# Side-chain replacements in a minibinder against UPF0311 protein X566_07225

Target, UPF0311 protein X566_07225 from an Afipia species: MQPSALAAEYAFTFEVEIGEAIDAGDVGYGRRRLVAITGGTLQGPGISGTILPGGADSMLIRRDGMVEIDVRSAVRMDDGSNVYVENRGIRVGPNDEAERIRRGETVGPGEIYFRMVLRFETASETYRWLTRAIFIGQVRRRAGGLTIAVYRVP

Starting binder, a helical design of 92 residues: SKEEEAYEEVAETLYNLLKNLKPPMTKEDVEDGILDIMDKYQHFGNLEIERTLFALAKEAASSKTSDLDEIREEVLRKLRGSKLYEYYKRLE

Predicted structure:
């Protein structure tokens, strides 16, 4: 018997501003980069905040082209409380899907799998609910930043 | 060389993207397509190529028109000022 489909509920969106990558080069098992998070916003129904500078993505571009995302950052919420953010995810390019897709058609630019798992930490009673769930992010890259639609897994 | 390979592969992929722009694509789709090329080839580690692609994506995103032929020309105009264009023009 198949398990039921897992639902997710939209929570809020991050608009993330990033700096230019600091490239540490090929470290044997991939290319290491550090990408500063310079600002941005959190906005959703009944919730808002400002992404604080000082966080970063410790990005690993693997030899097969897949990218591992590992972000530590913080958000100042609308009531002045702080929320610590941990984003872990992957970006998989068309290269990793080429064999399957070429069975029936050519994969063009724009077919990227970019997803994150998000966790939050805060002492805020108002935002404690963030600490009690796992969140999934759907990421769209834009010039100068990222848009992350965040969904709570009930 | 690895440098030449990077320029050649990126140029070819970019050429194919720009050649195939068609409705109902938007300027945001063009931006996204260029950024996807950047993501695809990040393993080469060529930051000059990445900066060029980033600039092209910004050019597309900031376009004042929705006409894809005009957007293509705006992007090409920006591309012509780059080393990447030296490889791109071989395909035209």
């Amino acid at each position: 018997m198949q398990p039921s489909a897992l639902a997710a509920e939209y929570a809020f969106t991050f608009e993330v501003e990033i700096g230019e990558a600091i490239d540490a080069g090929d470290v044997g098992y991939g290319r290491r980069r550090l990408v500063a998070i310079t600002g941005g916003t959190l906005q959703g129904p009944g919730i808002s905040g400002t992404i604080l500078p000082g966080g970063a993505d410790s990005m690993l571009i693997r030899r097969d082209g897949m990218v591992e995302i590992d972000v530590r950052s913080a958000v100042r919420m609308d009531d002045g409380s702080n929320v610590y953010v941990e984003n872990r995810g992957i970006r998989v390019g068309p290269n990793d899907e080429a064999e399957r897709i070429r069975r029936g058609e050519t994969v063009g630019p724009g077919e990227i799998y970019f997803r994150m798992v998000l966790r939050f930490e805060t002492a805020s009673e108002t935002y404690r609910w963030l600490t009690r769930a796992i969140f999934i992010g759907q990421v769209r890259r834009r010039a100068g930043g990222l848009t992350i639609a965040v969904y709570r897994v009930p | 060389s690895k440098e030449e390979e990077a320029y050649e592969e990126v140029a070819e992929t970019l050429y194919n993207l720009l050649k195939n722009l068609k409705p109902p694509m938007t300027k945001e789709d063009v931006e996204d397509g260029i950024l996807d090329i950047m993501d695809k080839y990040q393993h080469f580690g060529n930051l000059e190529i990445e900066r060029t692609l980033f600039a092209l994506a910004k050019e597309a995103a900031s376009s004042k028109t929705s006409d894809l032929d005009e957007i293509r020309e705006e992007v090409l105009r920006k591309l012509r000022g780059s080393k990447l264009y030296e490889y791109y023009k071989r395909l035209e």

The site is rich in arginine. On binder helix 2, E31, D32 and D39 form salt bridges with the target's R91 and its R140–R142 stretch, while L35 lies against target R141 and R142. On binder helix 3, E50 pairs with target R33, and R51 with target E20.

All structures and binding outcomes here are computational predictions, not measurements. Each candidate is built from, and compared with, the baseline: the best design up to that point.

## 1. E31→Y

Replacing E31 with tyrosine in binder helix 2 is predicted to be damaging. The glutamate forms a salt bridge with target R142 and a hydrogen bond to the backbone of target A143. With tyrosine, the binder cannot be placed reliably, plausibly because a bulky neutral ring is a poor substitute for a carboxylate beside arginine. E31 stays.

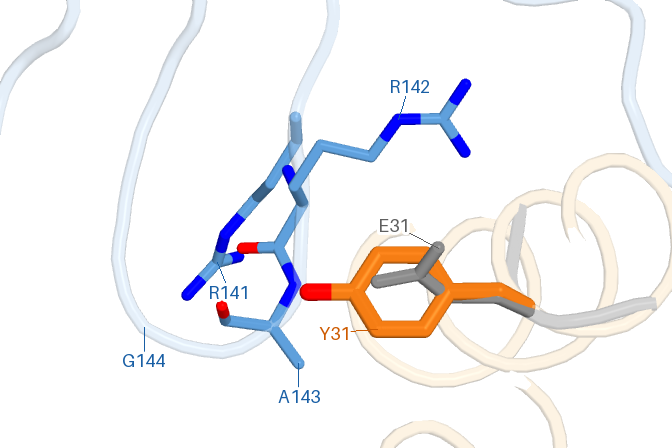
E31→Y laid onto the earlier design's pose, with the old side chain gray, the new one orange and target R141, R142, A143 and G144 blue. Dashes in these pictures mark polar contacts in a single prediction; the text counts only contacts that most of the models share.

## 2. G45→D

The candidate carrying G45→D ranks lower and is dropped. This binder loop glycine only grazes target D23, R31 and R33, and the aspartate version has no dependable binding position. Nearby arginines might seem to invite an acid, but target D23 could repel it, or the loop may need glycine's flexibility.

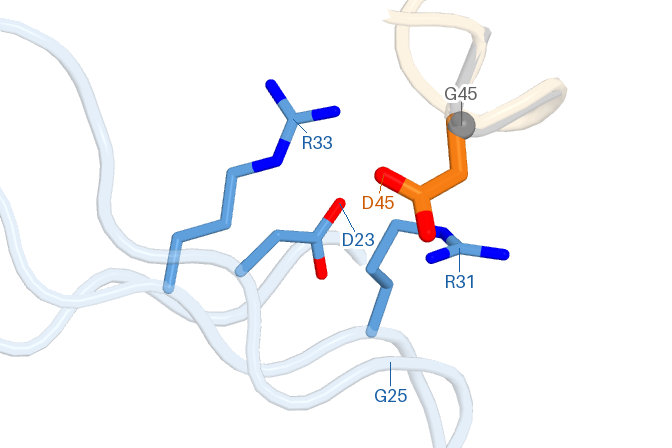
G45→D laid onto the earlier design's pose, near target D23, R31 and R33.

## 3. D36→N + F54→E

Together, D36→N + F54→E are predicted to be advantageous. In binder helix 2, N36 still rests against target I112 but loses the aspartate's hydrogen bond to the backbone of target G110. In helix 3, F54 only brushes target A143 and G144, whereas E54 sits against A143 and hydrogen-bonds to the G144 backbone. A polar side chain may suit this loop's backbone better than a ring, although neither replacement is tested alone. Both enter the baseline.

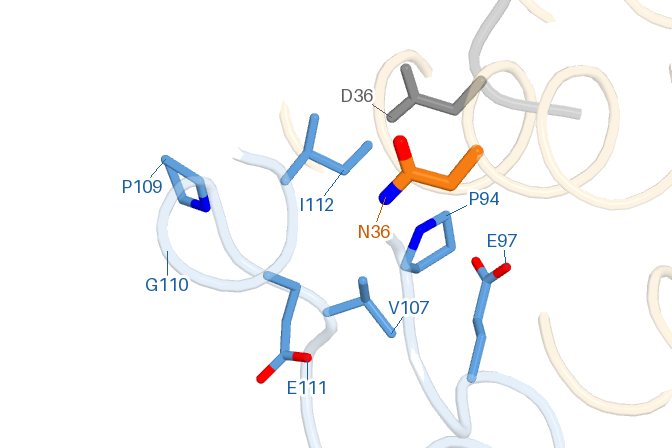
D36→N among target residues including E97, V107, G110 and I112.

## 4. E9→I

E9→I, in binder helix 1, is predicted to be tolerated, ranking about level with the baseline. Neither side chain makes lasting contact with the target. A salt bridge appears between binder E54 and target R141 without lifting the rank, and the baseline keeps E9.

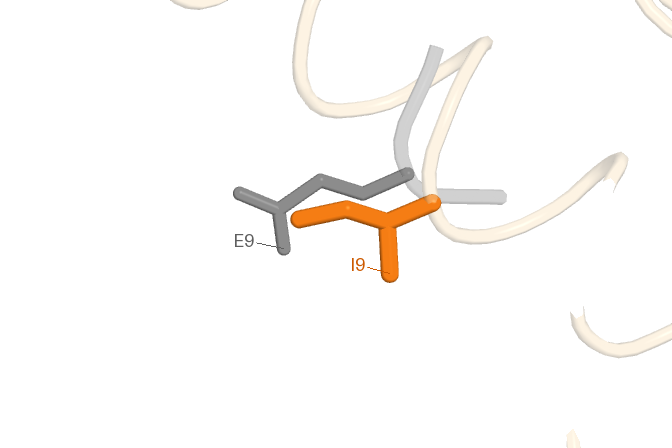
E9→I, with no target residue close enough to be drawn.

## 5. E31→A + G45→D

With E31→A + G45→D, the design ranks far lower and is discarded. Alanine cannot reproduce binder E31's reach to target R142 or its hydrogen bond to the A143 backbone. Aspartate again replaces the loop glycine near target D23. Both may contribute, but the modelled placement is too uncertain to reveal new contacts.

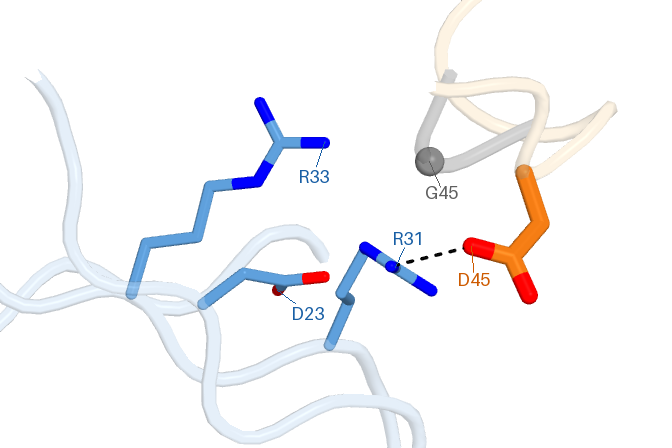
G45→D beside target D23, R31 and R33.

## 6. L47→F + A57→W

The helix 3 pair L47→F + A57→W is predicted to be severely damaging. In the baseline, binder L47 lightly contacts target A21, D23 and R33, and binder A57 just reaches target A143. The candidate has no convincing bound arrangement, so perhaps there is no room for one or both larger rings. Neither is kept.

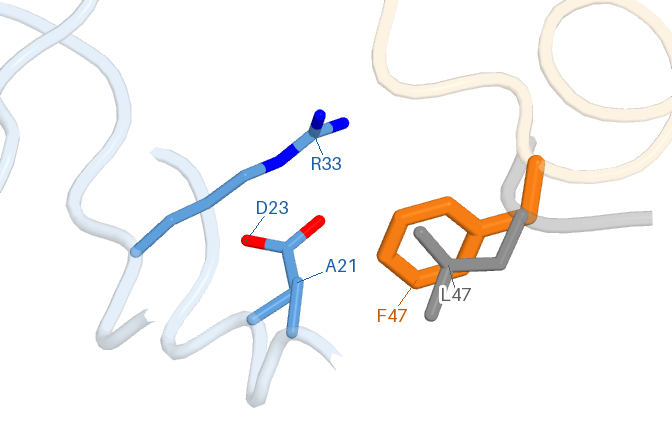
L47→F beside target A21, D23 and R33.

## 7. L35→A + E54→R

L35→A + E54→R ranks lower, leaving the baseline unchanged. Shortening binder L35 reduces its packing against target R141 and R142 to a glancing touch. Binder R54 trades the glutamate's hydrogen bond to the target G144 backbone for one to the A143 backbone, and brings positive charge near target R141. The binder also shifts. Lost packing and repulsion are both possible causes, and this pair cannot separate them.

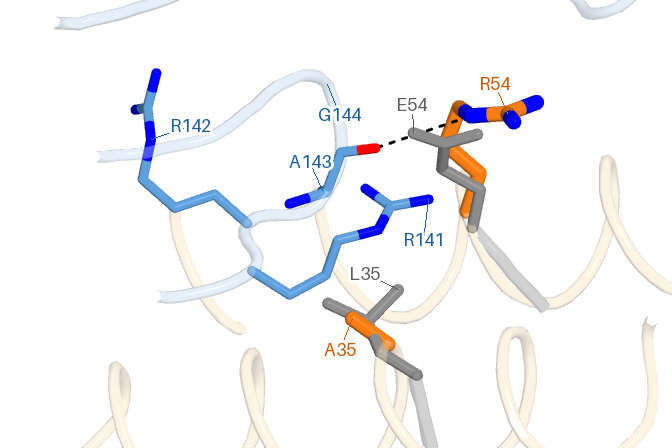
L35→A + E54→R with target R141, R142, A143 and G144.

## 8. K40→V

The single replacement K40→V ranks far higher and joins the baseline. The lysine in binder helix 2 has no stable partner on the target, but valine nestles against A98 and I101 on a target helix. A compact hydrophobic side chain seems well matched to this nonpolar patch.

The binder shifts, and its helix 1 engages: T13 meets target I101 and R102, and N16 hydrogen-bonds to the target R102 backbone. These gains apparently outweigh the loss of some contacts with target R91.

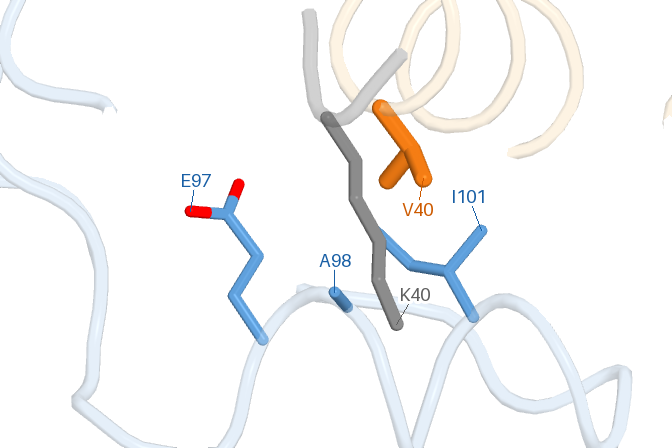
K40→V with target E97, A98 and I101.

## 9. E9→I + T13→S

Combining E9→I + T13→S in binder helix 1 is predicted to be damaging. I9 only skims target R102, where E9 has no regular contact. Serine lacks threonine's methyl group, and the packing of position 13 against target I101 and R102 becomes marginal, which may explain the drop. Neither replacement is carried forward.

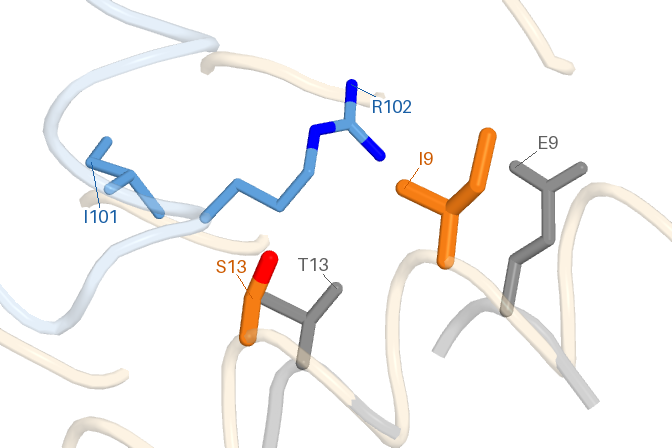
E9→I + T13→S near target I101 and R102.

## 10. T13→S

On its own, T13→S ranks far lower. The serine contacts target R102 and hydrogen-bonds to its backbone, but no longer leans on I101. Binder N16 and N20 also lose their hydrogen bonds to the target backbone at R102 and R103. Threonine's methyl group probably helps seat helix 1, so T13 stays. The contacts do not clearly explain why the loss is smaller alongside E9→I.

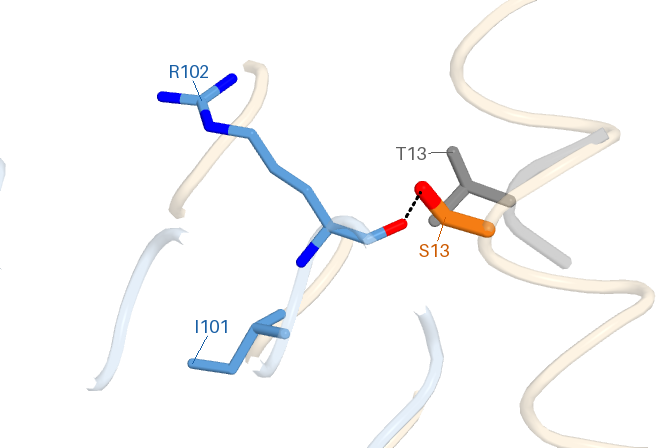
T13→S with target I101 and R102.

## 11. T13→S + L17→F

The pair T13→S + L17→F is predicted to be tolerated, with little change in rank. Binder S13 keeps the packing against target I101 but not R102. Further along helix 1, L17 only grazes target G104 and T106, whereas F17 rests firmly on T106. Compared with serine alone, phenylalanine appears to compensate, perhaps by supporting the helix at another point. With no net gain, the baseline stands.

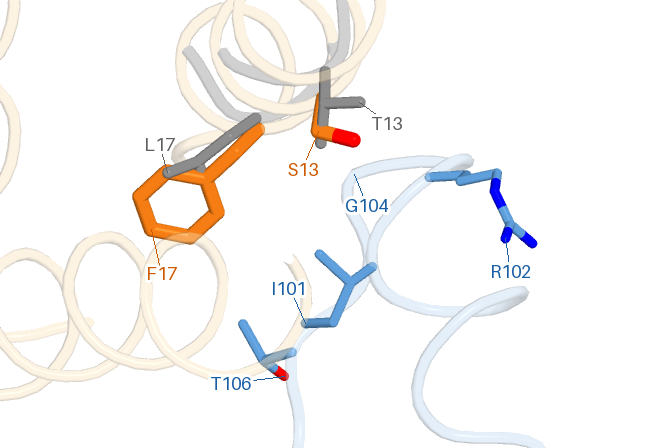
T13→S + L17→F with target I101, R102, G104 and T106.

## 12. Y41→P + K58→R

The candidate with Y41→P + K58→R ranks lower and is set aside. Binder position 41 has only faint contact with target R102 either way, but proline tends to distort helices. Consistent with that, neighbouring Q42 and H43 lose their contacts with target I61 and R31. In helix 3, R58 also loosens the lysine's packing against target A143, so either replacement could be responsible.

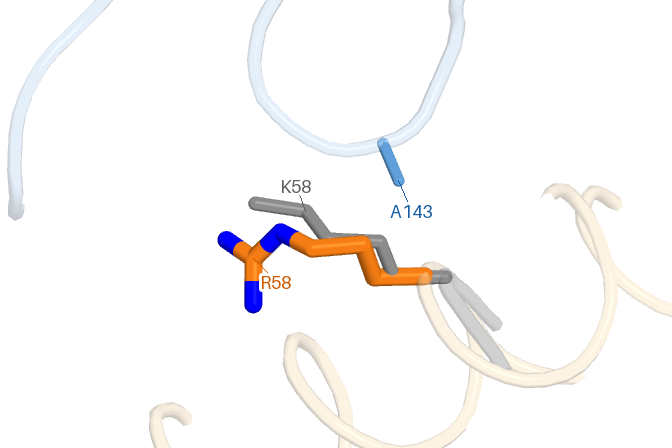
K58→R beside target A143.

## 13. K27→A + E54→R

K27→A + E54→R is predicted to be advantageous, and both pass into the baseline. Position 27 in binder helix 2 has no persistent target contact as lysine or alanine. Binder R54 hydrogen-bonds to the target backbone at A143 instead of G144, gives up the glutamate's packing, and lies near the like-charged target R141.

These contacts do not explain the gain, though alanine may stabilize the helix. Since R54 appears in a higher-ranking design here, L35→A becomes the likelier culprit in candidate 7, although the baselines differ.

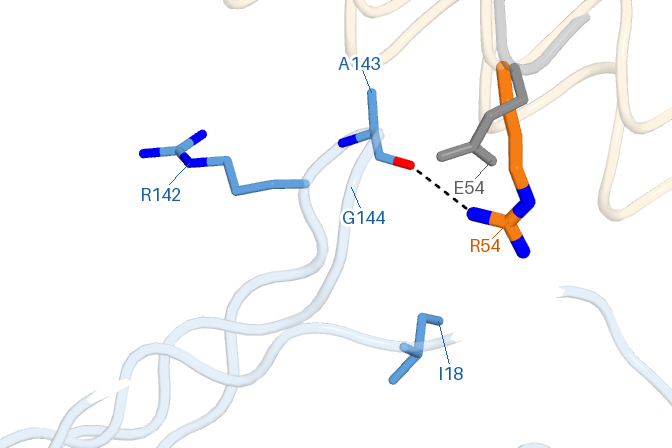
E54→R with target I18, R142, A143 and G144.

## 14. L35→I

L35→I is predicted to be tolerated, leaving the rank about the same. Isoleucine preserves the binder's packing against target R141 and R142, while the contact with A143 and a backbone hydrogen bond to R141 disappear. Binder R54 and A57 now lie against target A143. Hydrophobic bulk seems to matter more here than exact branching. L35 is retained.

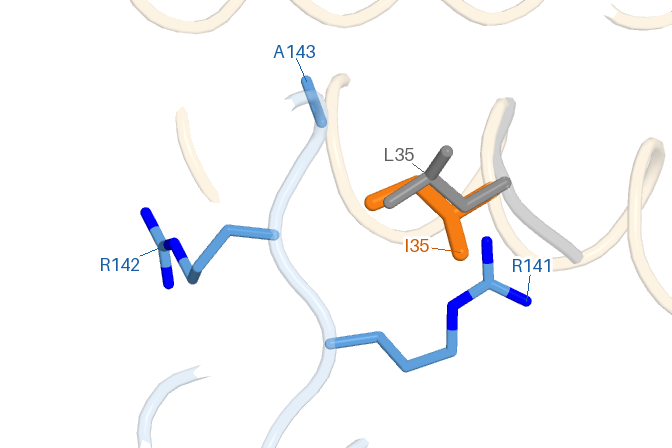
L35→I with target R141, R142 and A143.

## 15. E28→R + E31→Q

In binder helix 2, E28→R + E31→Q is predicted to be damaging. E28 forms salt bridges with target R140 and R142, whereas R28 puts like charge beside R140, though it hydrogen-bonds to the R141 backbone. Binder Q31 keeps the hydrogen bond to target A143 but loses the salt bridge to R142. The binder shifts and its helix 1 contacts rearrange. Lost charge complementarity is the likely cause, and neither replacement is kept.

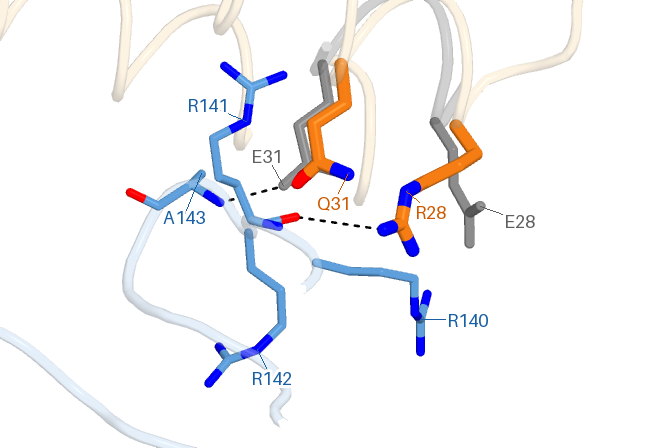
E28→R + E31→Q with target R140, R141, R142 and A143.

## The resulting design

Candidate 13 is the overall best and ranks far higher than the start, from which it differs by K27→A + D36→N + K40→V + F54→R.

Its sequence: SKEEEAYEEVAETLYNLLKNLKPPMTAEDVEDGILNIMDVYQHFGNLEIERTLRALAKEAASSKTSDLDEIREEVLRKLRGSKLYEYYKRLE

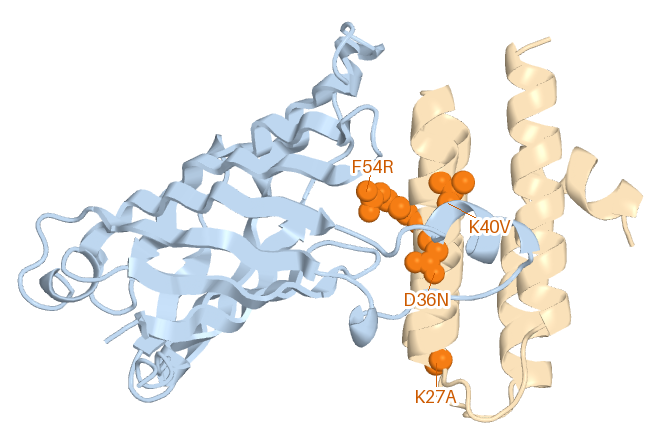
The whole final complex, with the target pale blue, the binder pale orange and the side chains that differ from the start as orange spheres.

## What this target wants from a binder

The predictions favor an acidic face on binder helix 2, with E28, E31, D32 and D39 meeting target R91 and R140–R142. Within that face, position 35 suits leucine or isoleucine, which can lie along the target's arginines. Binder E50 and R51 add salt bridges whose importance is untested.

They also favor engaging the target helix around A98 and I101. Valine at binder position 40 gives the clearest single gain, threonine is preferred to serine at 13, and N16, N20 and N36 supply hydrogen bonds to the target backbone. At binder position 54, both glutamate and arginine reach the backbone of the target's A143–G144 loop, so no particular charge is clearly required.

The predictions argue against removing the acids that face target R140–R142, trimming binder T13 without compensation, or placing aspartate at binder position 45. On the weaker evidence of paired replacements, they also discourage shrinking binder L35, adding large rings at 47 and 57, and putting proline in helix 2.